# Designing a minibinder against a (p)ppGpp synthase/HD superfamily hydrolase

The target was a (p)ppGpp synthase/HD superfamily hydrolase from Hyphomicrobiales.

Target sequence: MQHLDHAIQIAHDAHERQMDKTGGPYFAHCQRVAGLVSGDEERTIAYLHDVVEKGSGWTLDRLREEGFPPAVVSAVDALTRRPDEADDQFVRRAASNPLALPVKQADLEDNLQQAEQAGKNPEKYQRGLDLLRDIRNGR

Starting binder: MSAEKEELLQAIRRAFARMQLAIQNEVYRRARARGGASERAAERALQELHVLFQERLDEILERIEQ

Predicted starting complex, target first:
């Protein structure tokens, strides 16, 4: 409970004035991703999933200093793209972390919805979802 | 939990997420026509609405899981 409330506050502040593909607040994207997963732990990760990538001054070390459990920090790390990482490499790495996997699926689903509503190319997000389906099926 | 029940829970979550995105888009479209103060008010209202919807969604999902 307290980790989730803390993550909500961090994400709200970190994504202030950031927009999604539809021109709505990026924080609302985080809210929808959290609504697509279950339990306080996955929802905590959902709110934090882009804080390191898009938040000013946020690092994995700072998340540890804020008191988030190692499992949460590890999942956020799995959801943070590496330099020069191809899309499929990133999806596979996120999928290898059991807590990150449902958050990555939710993130791709929401981005697909955003792209469709904004009239933007959805192929990247559909490919990611197809890859996750294959991984869950043992491929 | 059965695969059929899990699919139902996820379908409900997806319906809520789709609804939230649609409501957000319409509310922000109207608020932008009126300016920055209207946008901030819309943002606060949508945040409060999200909390209420999440609480109701969680109650529904818990009842179905039982």
């Amino acid at each position: 409970m307290q980790h989730l409330d803390h993550a909500i506050q961090i994400a709200h502040d970190a994504h202030e004035r950031q927009m999604d593909k539809t021109g709505g607040p990026y924080f609302a994207h985080c809210q929808r991703v959290a609504g697509l997963v279950s339990g306080d732990e996955e929802r905590t990760i959902a709110y934090l999933h882009d804080v390191v990538e898009k938040g000013s001054g946020w690092t994995l070390d700072r998340l540890r200093e804020e008191g988030f459990p190692p499992a949460v920090v590890s999942a956020v790390d799995a959801l943070t793209r590496r330099p020069d990482e191809a899309d499929d490499q990133f999806v596979r790495r996120a999928a290898s972390n059991p807590l990150a996997l449902p958050v990555k699926q939710a993130d791709l689903e929401d981005n697909l919805q955003q792209a469709e509503q904004a009239g933007k190319n959805p192929e990247k997000y559909q490919r990611g979802l197809d890859l996750l389906r294959d991984i869950r099926n043992g491929r | 939990m059965s695969a059929e029940k899990e699919e139902l829970l996820q379908a409900i979550r997806r319906a809520f997420a789709r609804m939230q995105l649609a409501i957000q888009n319409e509310v922000y479209r109207r608020a932008r026509a009126r300016g920055g103060a209207s946008e901030r008010a819309a943002e606060r209202a949508l945040q409060e609405l999200h909390v209420l919807f999440q609480e109701r969604l969680d109650e529904i999902l818990e009842r179905i899981e039982q």

All structures and outcomes were computed rather than measured, with each effect judged by comparing predicted interfaces.

## Round 1: Asp58 to Gly

Given Asp58 to Gly, the variant was expected to bind about as well as its parent, the best design so far, which was kept. Asp58 had formed a salt bridge with target Arg43, whereas glycine made no lasting contact. The bridge may have been dispensable, or offset by a new hydrogen bond from binder Gln47 to target Gln31.

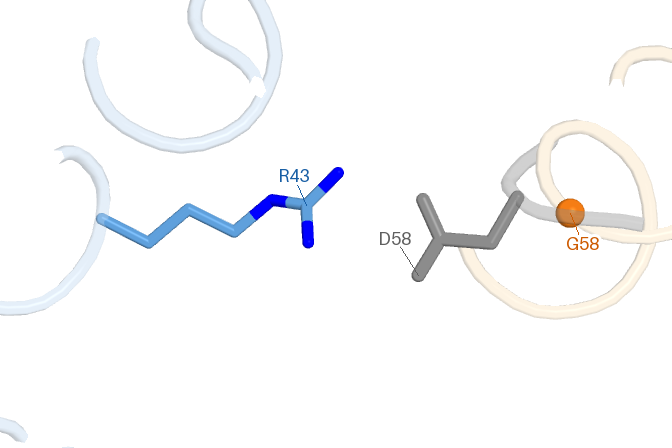
Asp58 to Gly beside target Arg43, with the old side chain gray, the new residue orange and the target blue. Dashes in these pictures mark polar contacts in a single prediction; only those that persist from model to model count as bonds in the text.

## Round 2: Tyr28 to Arg and Gln54 to Tyr

Relative to the parent, Tyr28 to Arg with Gln54 to Tyr probably bound far worse, and the pair was dropped. Arg28 kept tyrosine's contact with target Pro25 and added Gly24, but lay near the like charge of target Arg32. Tyr54 rested against target Gly35, which glutamine had only grazed. Repulsion or added bulk could have been responsible, but neither change was tested alone.

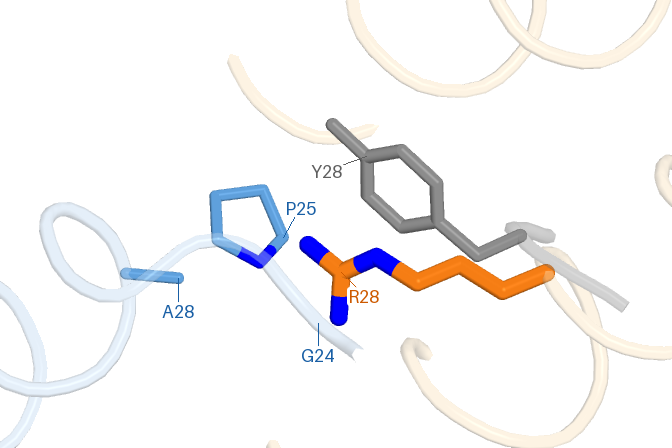
Tyr28 to Arg beside target Gly24, Pro25 and Ala28.

## Round 3: Leu21 to Asp

The binder bearing Leu21 to Asp greatly underperformed the parent in the prediction and was discarded. Leu21, on the first helix, had lain against target Arg32 and Gln113, while the variant could not be placed reliably. A short, charged side chain was probably a poor substitute for leucine's nonpolar surface, even beside an arginine.

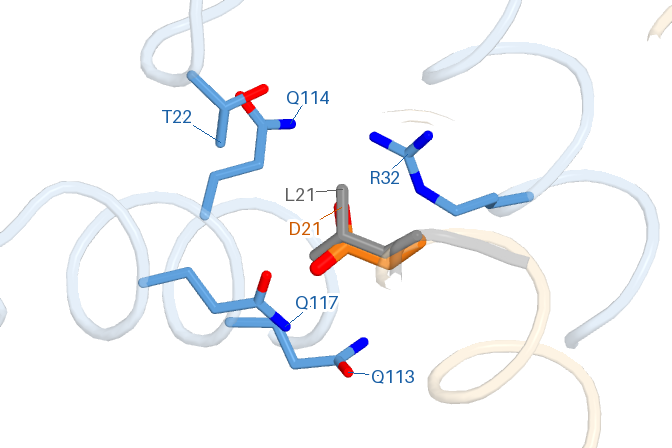
Leu21 to Asp, laid onto the parent's pose, with target Thr22, Arg32, Gln113, Gln114 and Gln117.

## Round 4: Glu43 to Asp

Carrying Glu43 to Asp, the binder formed a stronger predicted interaction and became the parent. Glu43, on the second helix, had leaned on target Pro25. Aspartate instead touched target His12 and hydrogen-bonded to it, while binder Gln24 gained a hydrogen bond to target Gln31. The shorter side chain may have positioned the same charge more favorably.

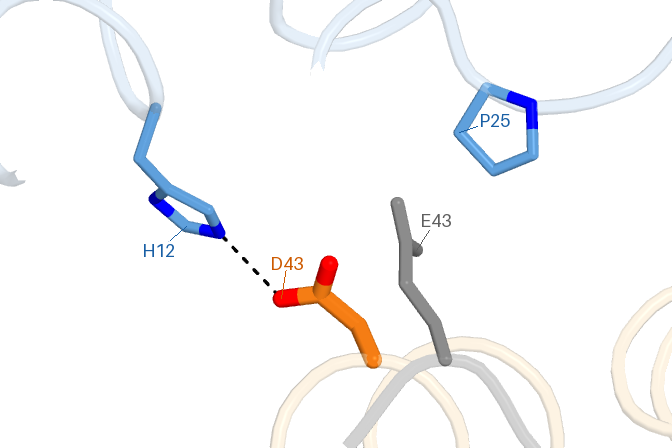
Glu43 to Asp with target His12 and Pro25.

## Round 5: Leu21 to Trp

Given Leu21 to Trp, binding was expected to fall far short of the parent's, so leucine stayed. Tryptophan kept leucine's contacts with target Arg32, Gln113 and Gln117 and added Gln114. However, binder Gln20 lost contact with target Arg32, and binder Asn25 lost its hydrogen bond to target Thr22. The large ring probably fitted at its neighbors' expense.

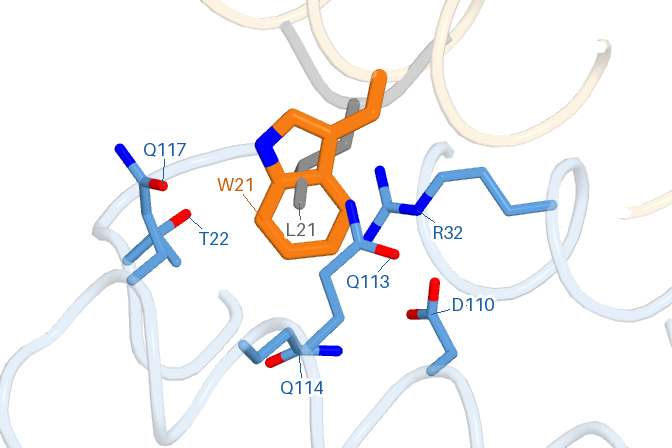
Leu21 to Trp among target Thr22, Arg32, Gln113, Gln114 and Gln117.

## Round 6: Arg13 to Met

Relative to the parent, Arg13 to Met probably bound much worse and was rejected. Arg13, on the first helix, had rested on target Leu36. Methionine touched both Leu36 and Val37, but binder Gln10 lost its hydrogen bond to the Leu36 backbone. The added nonpolar contact apparently could not replace arginine's charged tip or that neighboring bond.

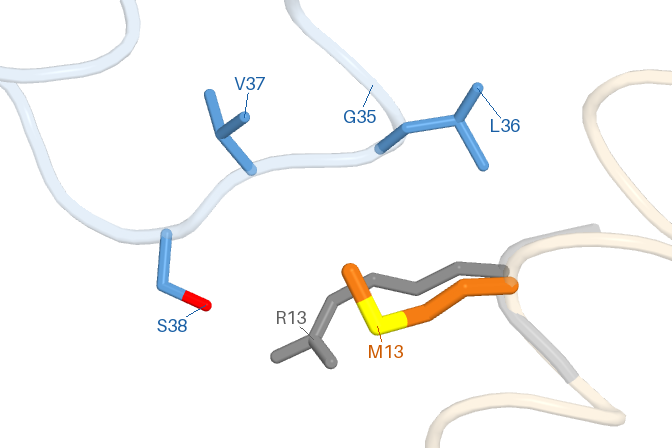
Arg13 to Met beside target Gly35, Leu36, Val37 and Ser38.

## Round 7: Tyr28 to Arg and Gln47 to Met

The binder bearing Tyr28 to Arg and Gln47 to Met outperformed the parent in the prediction, and both changes were carried forward. Arg28 traded tyrosine's contact with target Pro25 for Gly23 and Gly24 in the same loop, hydrogen-bonding to the Gly23 backbone in place of binder Arg32. Gln47 had bonded to target His12 and touched Phe27. Methionine spread across target Pro25, Phe27, Ala28 and Gln31, and its backbone hydrogen-bonded to Gln31.

The gain came although binder Gln24 lost its hydrogen bonds to target Gln31 and Arg32. Flexible methionine plausibly suited this largely nonpolar patch, but the credit could not be divided between the changes.

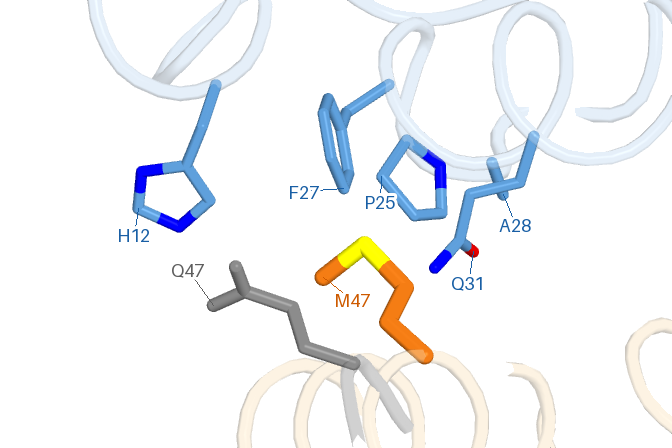
Gln47 to Met with target His12, Pro25, Phe27, Ala28 and Gln31.

## Round 8: Leu21 to Gln

Carrying Leu21 to Gln, the binder formed a weaker modelled interaction than the parent and was set aside. Glutamine still met target Arg32 and Gln117 but gave up Gln113 and Gln114, and binder Asn25 lost its hold on target Thr22. Despite its polar surroundings, this position seemed to prefer a nonpolar side chain.

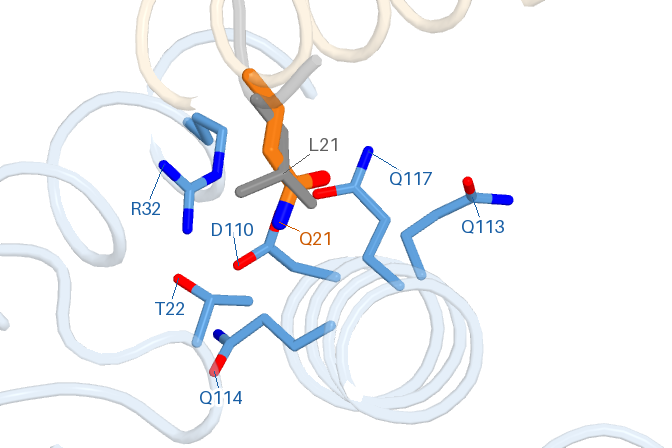
Leu21 to Gln among target Thr22, Arg32, Gln113, Gln114 and Gln117.

## Round 9: His50 to Arg

Given His50 to Arg, the variant was expected to bind less well than the parent and was not kept. Both residues lay against target Gln31, and arginine added a hydrogen bond to its backbone. Binder Arg13, however, now sat near target Arg43, so repulsion may have outweighed the new bond.

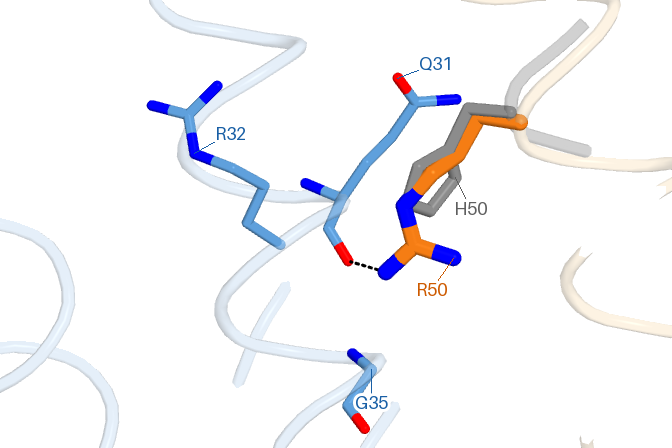
His50 to Arg beside target Gln31, Arg32 and Gly35.

## Round 10: Arg18 to Lys

Relative to the parent, Arg18 to Lys probably bound about the same, and arginine was retained. Either side chain rested on Gln113 in a target helix, suggesting that a long, positive residue sufficed without arginine's particular tip.

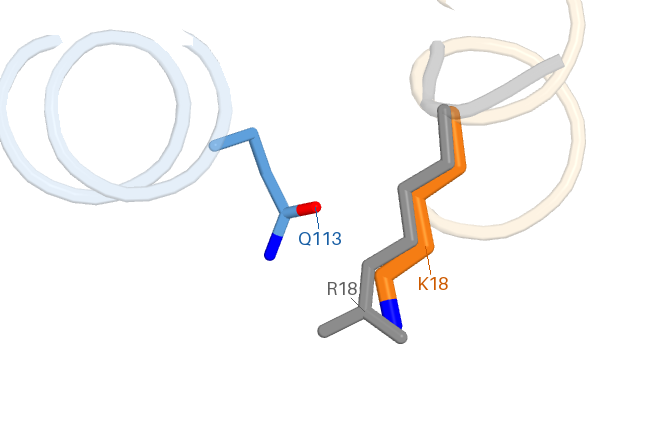
Arg18 to Lys beside target Gln113.

## Round 11: Leu21 to Ala

The binder bearing Leu21 to Ala underperformed the parent in the model and was dropped. Alanine only brushed target Arg32, Gln113 and Gln117, where leucine had sat closely, and no longer reached Gln114. Binder Arg18 and Asn25 also lost target Gln113 and Thr22, respectively. A methyl group was probably too small to fill the space.

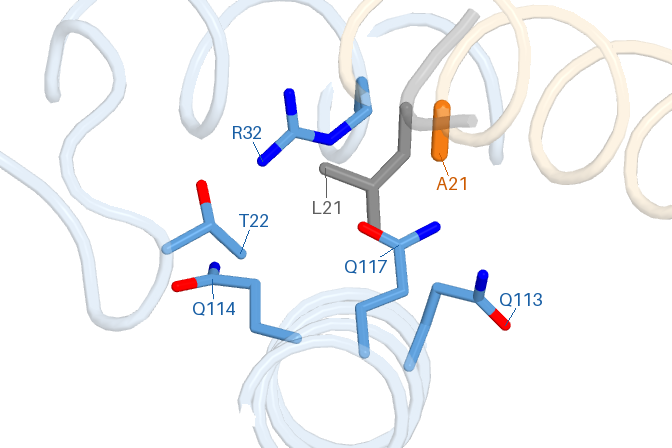
Leu21 to Ala among target Thr22, Arg32, Gln113, Gln114 and Gln117.

## Round 12: Arg13 to Ser

Carrying Arg13 to Ser, the binder formed a far weaker predicted interaction, so the parent stood. Arginine had lain along target Leu36, but no dependable arrangement emerged for the variant. Serine lacked both arginine's reach and its charge, and either loss might have mattered.

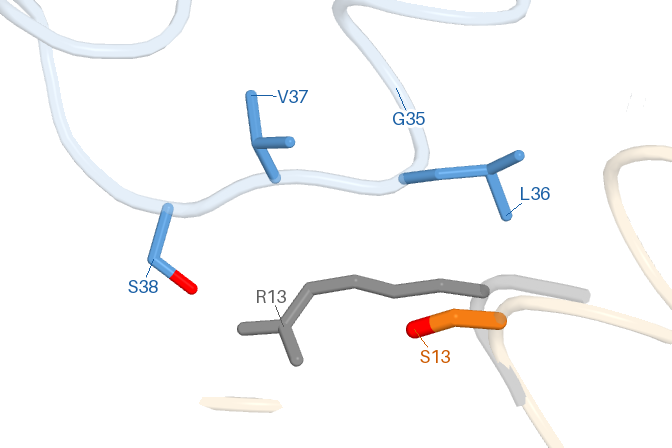
Arg13 to Ser with target Gly35, Leu36, Val37 and Ser38.

## Round 13: Gln54 to Glu

Given Gln54 to Glu, the variant was expected to fall far below the parent in binding and was rejected. Glutamine had only skimmed target Gly35 and Arg43, whereas glutamate was modelled hydrogen-bonding to the Gly35 backbone. Meanwhile, binder Arg28 lost its bond to target Gly23, binder Met47 lost its packing against target Ala28 and Gln31, and binder Arg13 neared the positive target Arg43. The local gain seemed to unsettle the wider interface.

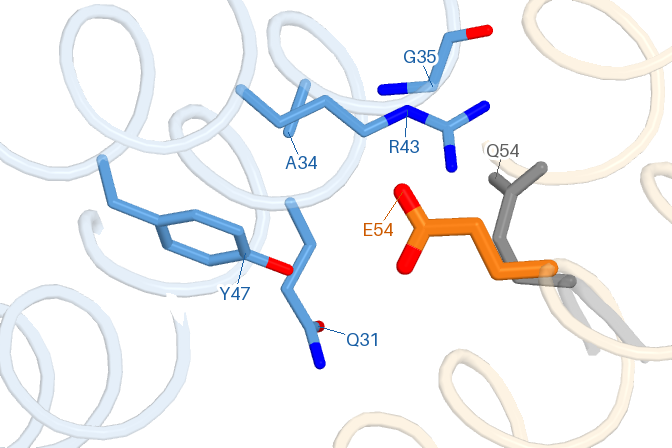
Gln54 to Glu with target Gln31, Ala34, Gly35, Arg43 and Tyr47.

## Round 14: Asp43 to Leu

Relative to the parent, Asp43 to Leu probably bound about equally, and aspartate stayed. In this parent Asp43 touched target Pro25 rather than His12, and leucine did likewise, suggesting that the charge was not essential here. Elsewhere, gains and losses may have balanced: binder Gln20 gained a hydrogen bond to target Gln31, while binder Asn25 lost its bond to target Thr22.

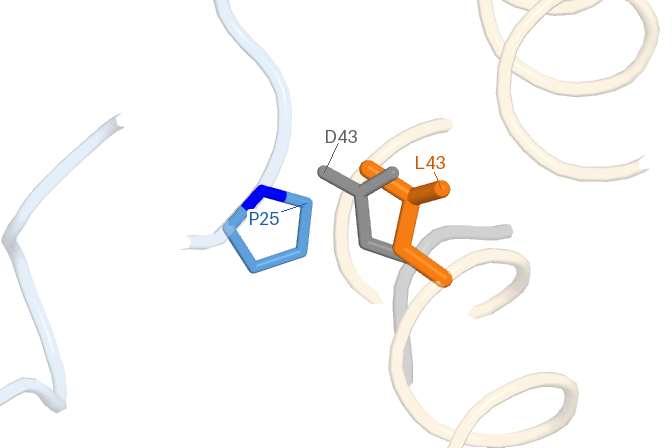
Asp43 to Leu beside target Pro25.

## Round 15: Arg13 to Phe

The binder bearing Arg13 to Phe was predicted to underperform the parent by a wide margin and was discarded. Its placement was too uncertain to show what replaced arginine's contact with target Leu36. Together with methionine and serine, it suggested that neither nonpolar bulk nor a small polar group could stand in for arginine.

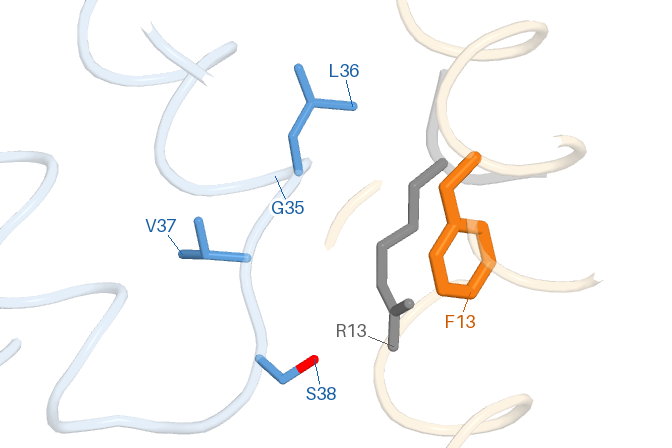
Arg13 to Phe with target Gly35, Leu36, Val37 and Ser38.

## Round 16: Met47 to Asn

Carrying Met47 to Asn, the binder formed a weaker computed interaction than the parent, so methionine remained. Asparagine kept target Phe27 but lost Pro25, Ala28 and Gln31, including the hydrogen bond to Gln31. This single change supported the idea that the patch favored a long, nonpolar side chain.

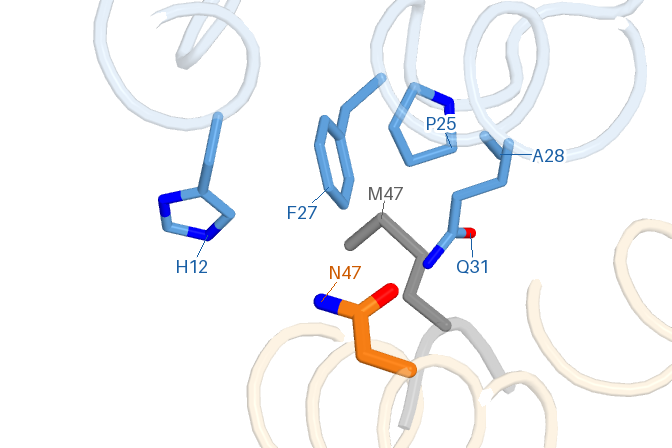
Met47 to Asn with target His12, Pro25, Phe27, Ala28 and Gln31.

## Round 17: Asn25 to Val

Given Asn25 to Val, the variant was expected to surpass the parent in binding and was adopted. Asn25, on the first helix, had hydrogen-bonded to target Thr22 and Gln117. Valine nestled against both without those bonds, and binder Gln24 regained its hydrogen bond to target Arg32. Compact nonpolar contact may have been worth more than polar bonds that had to compete with water.

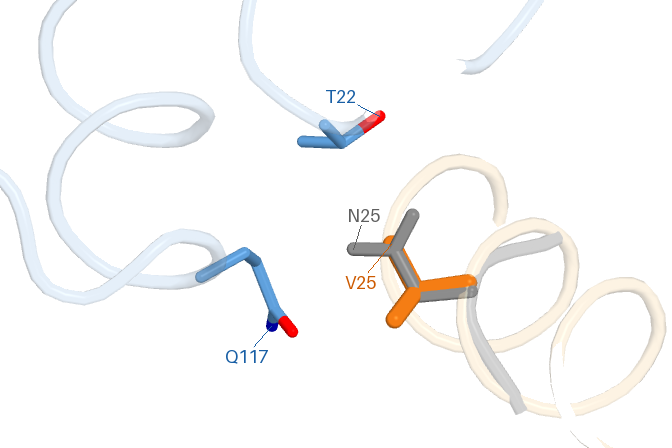
Asn25 to Val with target Thr22 and Gln117.

## The final design

The best design came from round 17 and was predicted to bind far better than the start. It carried Asn25 to Val, Tyr28 to Arg, Glu43 to Asp and Gln47 to Met.

Final binder: MSAEKEELLQAIRRAFARMQLAIQVEVRRRARARGGASERAADRALMELHVLFQERLDEILERIEQ

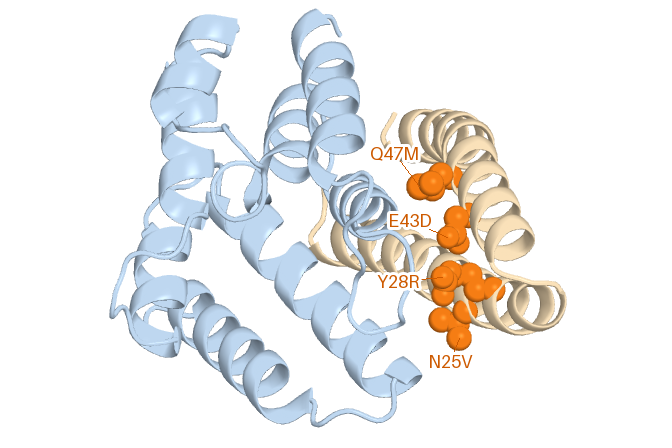
The final complex, with the target pale blue, the binder pale orange and side chains that differ from the start as orange spheres.

## What this target wanted from a binder

On the binder's first helix, the predictions favored Arg13 against target Leu36 and a medium-sized nonpolar residue, Leu21, among target Arg32, Gln113, Gln114 and Gln117. They also favored compact Val25 against target Thr22 and Gln117. On the second helix, they preferred long, nonpolar Met47 across target Pro25, Phe27 and Gln31. Binder Arg28 bonded to the target's Gly23 backbone, but its own contribution was never isolated.

Other binder positions were more permissive. Position 43 favored aspartate over glutamate yet later accepted leucine, position 18 accepted lysine, and position 58 tolerated losing its salt bridge.

The predictions argued against methionine, serine or phenylalanine at 13, against small, polar, charged or very bulky residues at 21, and against asparagine at 47 or arginine at 50. They favored keeping Gln54 over glutamate, and possibly over tyrosine. Above all, they favored keeping the whole interface seated, since an added local contact often came with losses elsewhere.